# Designing a minibinder for a LysM domain-containing protein

A tryptophan projects from a helix of the target, a bacterial LysM domain-containing protein, with a phenylalanine and several charged side chains nearby. Facing it is a helical minibinder of 83 residues. All structures here are computed models, and the binding outcomes are predictions drawn from them, not measurements.

Target sequence: MGLQDKYKAVIDAATAQGVSDLLVREQDGVLYIDGTAPSSNAKQQVWDVYESVNPDFRDSDVVMNLSVAAGGEESYTVKSGDNLSKIAKKYPGLSWKDIYEANTDKIKNPDLIQPGWELRIPQK

Starting binder: SDIEAFEELAKGIDPFVAFKAVVEAIAKSAKSLKEAKKRFKKVKKAYLKIAKEKGELISREEKFAKKAKKLLKELVKEKLASQ

Backbone model:
């Protein structure tokens, strides 16, 4: 069974998340996955699938080199206990108001956001 | 140093991939678990700083760092048990 079969779920996840210029190659017993993700969240989703295949990170037979497209819109999934200010602190140079203004189609009251919402994170 | 190795690798590849590689190198060269943990702490700080600068979701990177610490401890214990 080859490395592409072992990591098929990861390759499929990269395609599903819209990773562009996706290159998958096997060399000297290592699978190389290169590409450009449309957002940081898309990149993280692919890494989540990697974790399901290699949950204790002991295998080193895959190298994932995924970048995030310049100007790519990032999203954030709201967690219990979050507010816009706490979320903004995770992103240098970003204010809660920047996040609010990027999500006015969903956020009616900036003090009331719900767990599970996918919020657009503008890039500065 | 471990930090310099991490920073050089992170110029060309994903920061987590660079971080994991340095963690494995620490496990291979450290003479005790105490030494390995001390070196890991410094590299972890550099990793989280670079991840933050690149706009990565910090909660995810902290989870990865936690798993990397567990891996380090396991690798060091396995190495010392084999001596």
């Amino acid at each position: 069974m080859g490395l592409q079969d072992k990591y098929k779920a990861v390759i499929d996840a990269a395609t599903a998340q819209g990773v562009s210029d996706l290159l998958v190659r096997e060399q000297d017993g290592v699978l190389y996955i290169d590409g450009t993700a449309p957002s940081s969240n898309a990149k993280q989703q692919v890494w989540d699938v990697y974790e399901s295949v290699n949950p204790d990170f002991r295998d080193s037979d895959v190298v994932m080199n995924l970048s995030v497209a310049a100007g790519g819109e990032e999203s954030y999934t709201v967690k219990s206990g979050d507010n816009l200010s706490k979320i903004a602190k995770k992103y240098p140079g970003l204010s809660w108001k920047d996040i609010y203004e990027a999500n006015t189609d969903k956020i009616k009251n900036p003090d009331l956001i719900q767990p599970g919402w996918e919020l657009r994170i503008p890039q500065k | 140093s471990d930090i310099e190795a991490f920073e050089e690798l992170a110029k060309g590849i994903d920061p987590f991939v660079a971080f994991k590689a340095v963690v494995e190198a620490i496990a291979k060269s450290a003479k005790s678990l105490k030494e390995a943990k001390k070196r890991f702490k410094k590299v972890k700080k550099a990793y989280l700083k670079i991840a933050k600068e690149k706009g990565e979701l910090i909660s995810r990177e902290e989870k990865f760092a936690k798993k990397a610490k567990k891996l380090l401890k396991e690798l060091v214990k396995e190495k010392l048990a084999s001596q």

At the start, binder residues F16, V17 and F64 gather around that tryptophan, W47, while charged binder residues pair with target K43, D48, E51 and R58. Each trial makes replacements in the running best, initially this starting design.

## The target's F57 loop and the polar rim

Do K20Y and G55Y together improve binding to the target? No, they make predicted binding far worse. From helix 2, binder K20 lies against target F57 and hydrogen-bonds to S60 and the backbone of F57 and D59. Binder G55, in a loop, just grazes target S40, E74 and Y91. The variant cannot be placed reliably. Tyrosine probably cannot reproduce lysine's bonds, and it may also crowd the glycine's loop.

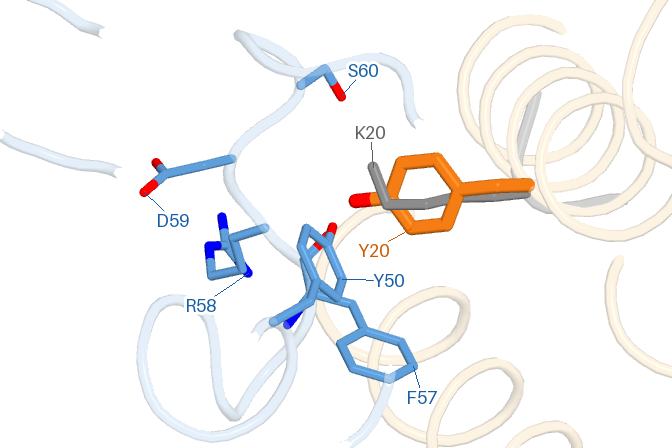
K20Y laid onto the earlier pose near target F57, D59 and S60, with the old side chain gray, the new one orange and target residues blue. Each close-up shows one of several predicted models, with close polar atoms joined by dashes; a bond that most other predictions lack is treated as absent in the text.

Can you tell whether L75V with E78D affects binding? It seems to: predicted binding weakens greatly. On binder helix 4, L75 brushes target R58 and E78 forms a salt bridge with it. Both replacements keep the chemistry but shorten the side chain, so lost reach is plausible, though no dependable pose emerges to confirm it.

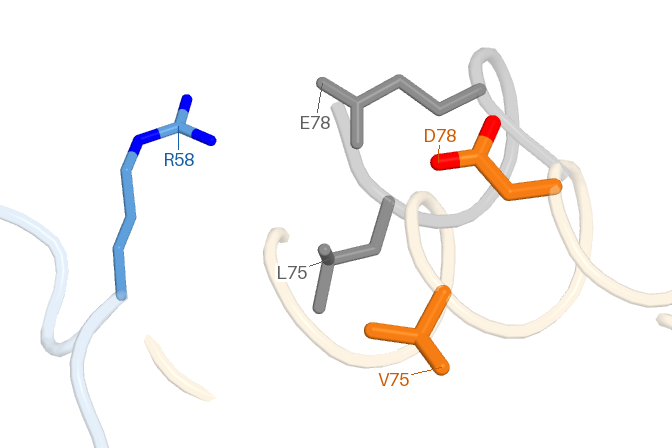
L75V and E78D beside target R58.

Does the variant with D14W and E78Y outperform the running best? No, it is predicted to underperform badly. Binder loop residue D14 pairs with target K43 and makes a backbone hydrogen bond to N65, while binder E78 pairs with target R58. Bulky aromatics replace both acids, and the binder finds no convincing position. Either crowding or lost charge could be responsible.

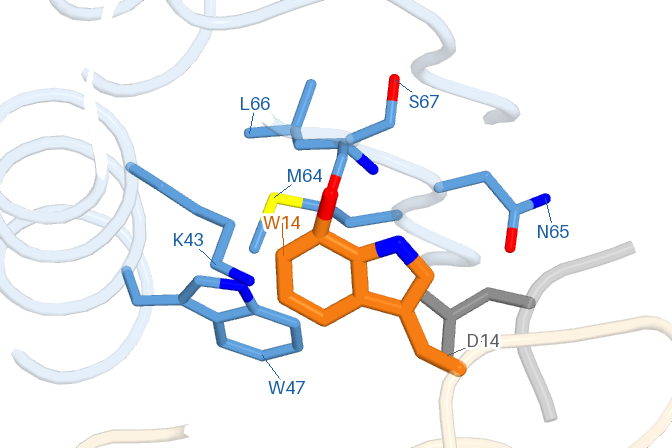
D14W among target K43, W47, M64 and N65.

## The W47 helix and its neighboring strand

Does R60M improve binding? No, it is roughly neutral in the prediction. R60, on binder helix 4, rests against target Q44 and forms salt bridges with D48 and E51. Methionine keeps only the Q44 contact, but binder K63 picks up target D48, which may offset the loss. The starting design stays.

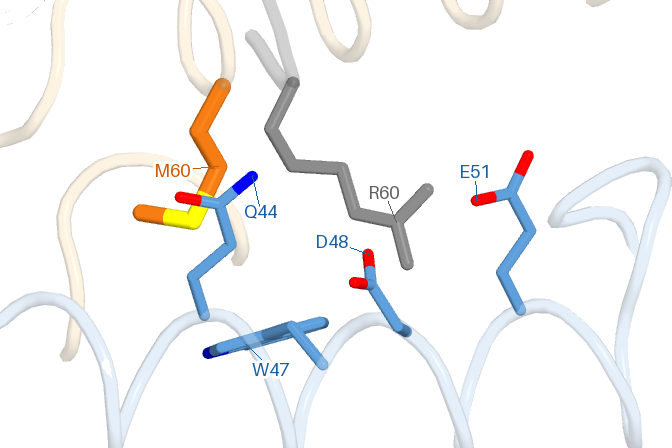
R60M near target Q44, W47, D48 and E51.

Would you expect E56I to affect binding? It appears to: modeled binding weakens. E56, in a binder loop, makes a salt bridge with target K43 that isoleucine cannot form, and the variant's placement becomes uncertain. As this replacement comes alone, it suggests that the charge pair helps hold the loop to the target.

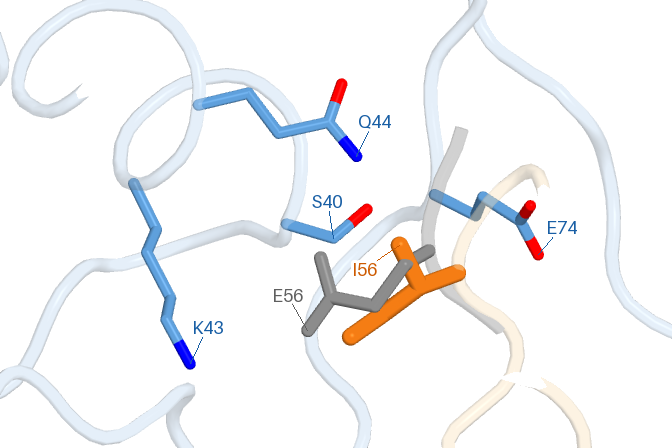
E56I near target S40, K43 and Q44.

Does V17I combined with R60M outperform the running best? Yes, it is predicted to bind better. On binder helix 2, V17 touches target W47, and the larger isoleucine also reaches V63 on the target's strand. M60 again keeps target Q44 and gives up arginine's salt bridges. Binder I13 now meets target V63, and binder D14 trades its backbone hydrogen bond to N65 for one with M64, while binder L71 leaves target F57. Since R60M alone is neutral, the gain probably comes from isoleucine filling the space beside the strand. Both replacements are carried forward.

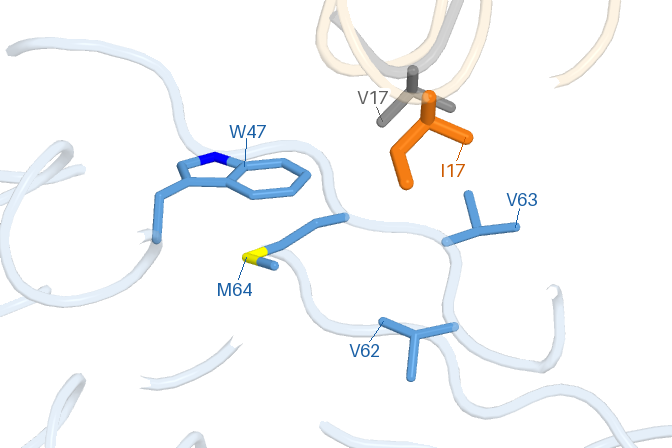
V17I near target W47, V63 and M64.

Do I13Q and L75K improve binding? No, the predicted result is much worse. Binder loop residue I13 makes a hydrophobic contact with target V63, and L75 sits at the edge of target R58. With no trustworthy pose, the cause is an inference: polar glutamine may suit valine poorly, and lysine may repel arginine.

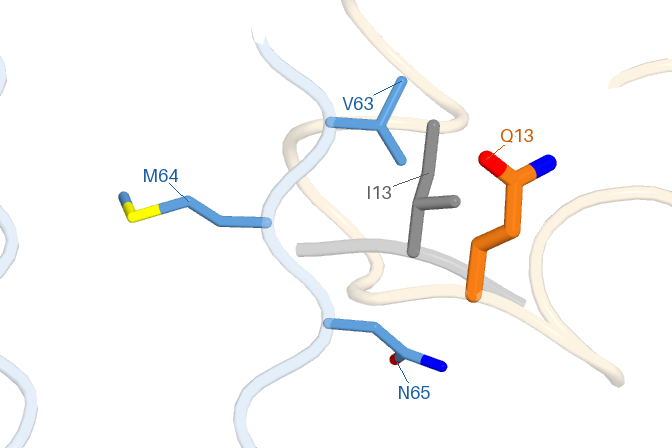
I13Q beside target V63, M64 and N65.

## Around the target's aromatic pair

Can you tell whether K20F with S59L changes binding? It seems to: computed binding falls sharply. Phenylalanine cannot donate K20's hydrogen bonds to the target's F57 loop, while S59, on binder helix 4, has only glancing contact with target Q44 and K90 to lose. The complex is left unresolved. The resemblance to the K20Y trial points toward the lysine, though neither trial isolates it.

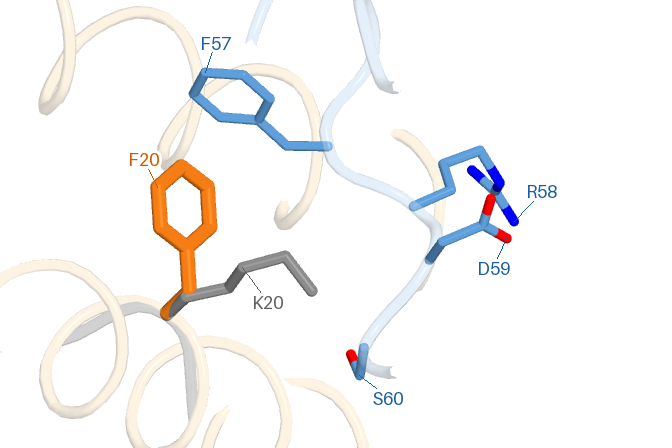
K20F laid onto the earlier pose, with target F57, R58, D59 and S60.

Does the variant with D14S and F64Y outperform the running best? No, it falls far behind in the prediction. By now binder D14 pairs with target K43, hydrogen-bonds to W47 and the backbone of M64 and L66, and touches N65. F64, on binder helix 4, leans against target W47 and F57. The variant has no reliable pose. Serine may be too small to span D14's site, and tyrosine's hydroxyl may fit poorly among the rings.

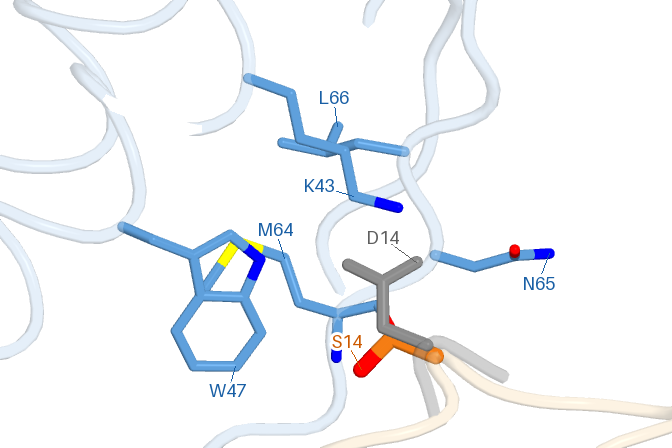
D14S laid onto the earlier pose, with target K43, W47, M64 and L66.

Do K20R and F64M improve binding? No, they make predicted binding worse. Arginine keeps a hydrogen bond to the backbone of target F57 and adds one to that of R58, but loses those to D59 and S60. Methionine still touches target W47 and F57. Binder D14 loses its hydrogen bonds to target W47 and M64, regaining the one to N65, and binder K67 and K70 reach target D56. Similar chemistry apparently does not preserve the fit, though either replacement could be the cause.

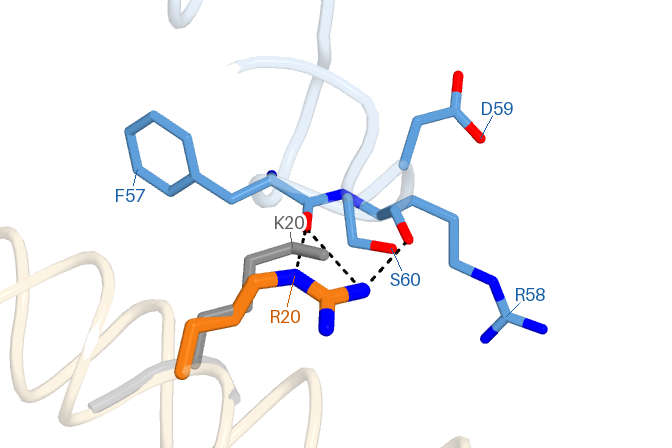
K20R against target F57, R58, D59 and S60.

## The binder's body and the flank of the W47 helix

Would you expect F19L with K37E to affect binding? It seems to: predicted binding improves. These positions, on binder helices 2 and 3, make no lasting contact with the target before or after, so the contacts do not explain the gain. An effect on the binder's own fold or charge is possible. Both replacements join the running best.

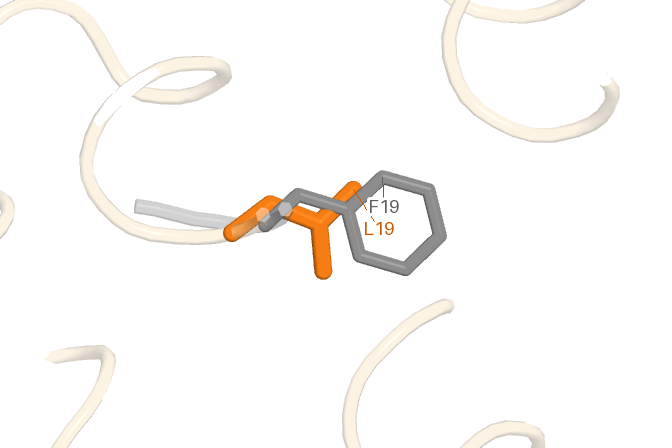
F19L, with no target residue close enough to be drawn.

Does the S59K variant outperform the running best? No, the two are predicted to perform alike. Binder S59 skims target Q44, and the longer lysine settles against it. Extra contact from a flexible side chain seems to add little here, and serine stays.

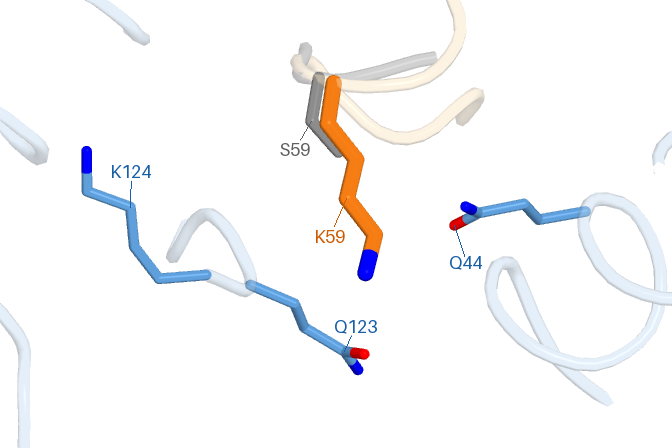
S59K near target Q44, Q123 and K124, with the old binder laid onto the new pose.

Do I13L and K63R improve binding? No, modeled binding gets worse. Where binder I13 sits firmly against target V63, leucine only grazes V63, M64 and N65. On binder helix 4, arginine preserves K63's salt bridges with target D48 and E51, and nearby K67 gains packing against E51. The looser strand contact is the likelier cause, although the pair is not separated.

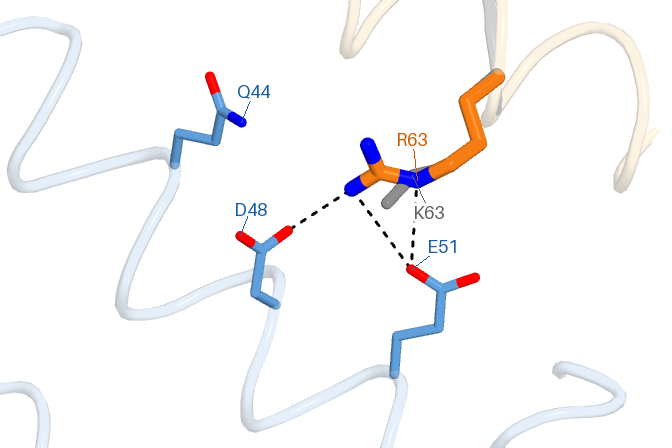
K63R near target Q44, D48 and E51, with the old binder laid onto the new pose.

Can you tell whether K54Y with M60Y affects binding? It appears to: predicted binding becomes much weaker. Position 54, on binder helix 3, stays in faint contact with target V68 and now brushes K43. Binder M60 lies against target Q44 and W47, whereas tyrosine keeps Q44 but leaves W47 and hydrogen-bonds to D48. Binder E56 and L57 lose their packing against target K43 and S40, respectively, suggesting that added bulk unseats the binder loop between the replacements.

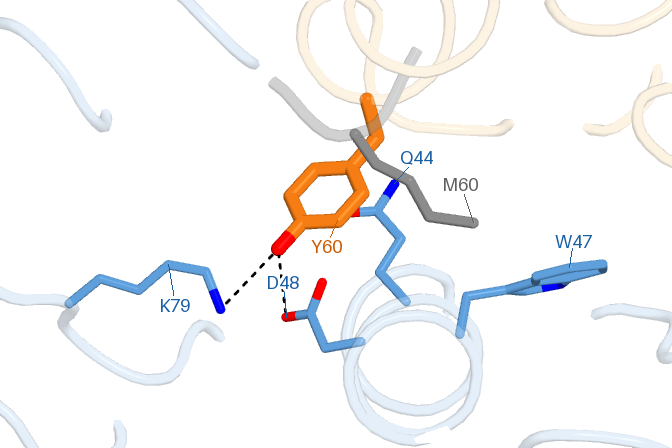
M60Y near target Q44, W47 and D48.

## From W47 out to the P92 loop

Does the variant with D14M and F16R outperform the running best? No, they come out about level in the prediction. Methionine loses D14's salt bridge and side-chain hydrogen bonds, yet nestles among target K43, W47, M64, N65 and L66 and keeps the backbone bond with M64. On binder helix 2, F16 touches target W47 and F57, while arginine keeps W47 and hydrogen-bonds to Q44. The pose shifts, drawing binder L57 off target Q44 and binder M60 off W47. Gains and losses may cancel, and neither replacement is kept.

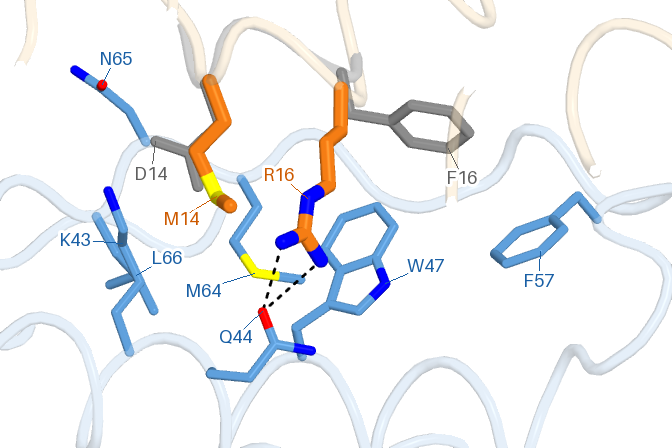
D14M and F16R among target K43, Q44, W47, F57 and M64.

Does K52T improve binding? Yes, the prediction improves. On binder helix 3, lysine and threonine both rest against target P92. A compact, uncharged side chain may suit the proline ring better, but the unchanged contact does not establish why. K52T is kept.

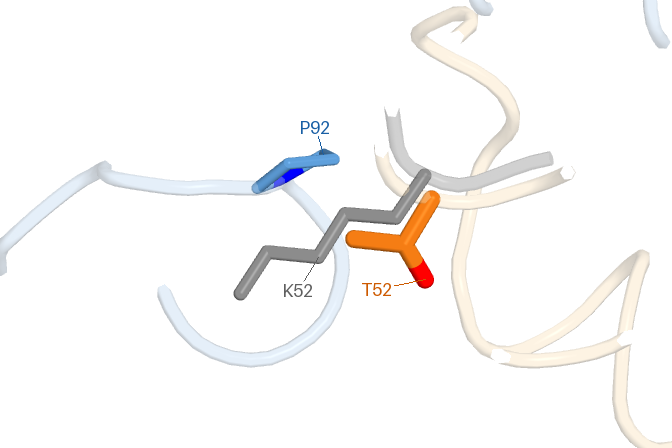
K52T beside target P92.

## The whole interface

The best design overall carries V17I, F19L, K37E, K52T and R60M. It has a confidently modeled interface and is predicted to bind far better than the start.

Final binder: SDIEAFEELAKGIDPFIALKAVVEAIAKSAKSLKEAEKRFKKVKKAYLKIATEKGELISMEEKFAKKAKKLLKELVKEKLASQ

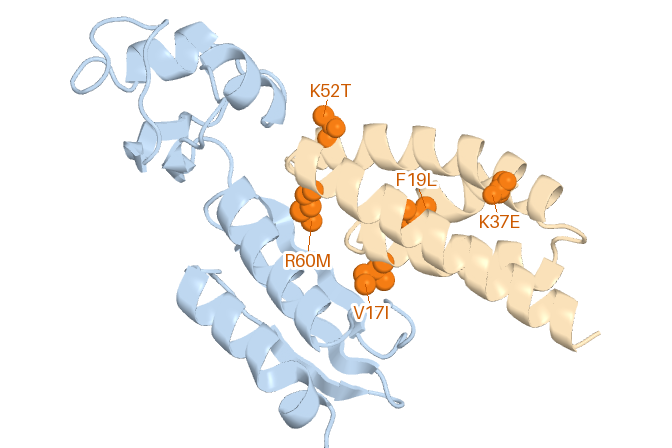
The final complex, with the target pale blue, the binder pale orange and side chains that differ from the start as orange spheres.

The predictions favor a hydrophobic center, with binder F16 and F64 against target W47 and F57, and isoleucines at binder positions 13 and 17 against target V63. Around it they favor complementary polar groups: binder K20 for the F57 loop, E56 for target K43, K63 and K67 for the acidic patch of D48 and E51, and E74 and E78 for target R58. Binder position 14 suits aspartate, though methionine is tolerated alongside F16R. Position 60 accepts methionine or arginine, and position 52 does better with threonine than lysine.

They disfavor isoleucine in place of binder E56. With less certainty, because these replacements come in pairs, they also argue against aromatics at binder positions 14, 20 and 60, serine at 14, glutamine or leucine at 13, and shorter side chains facing target R58.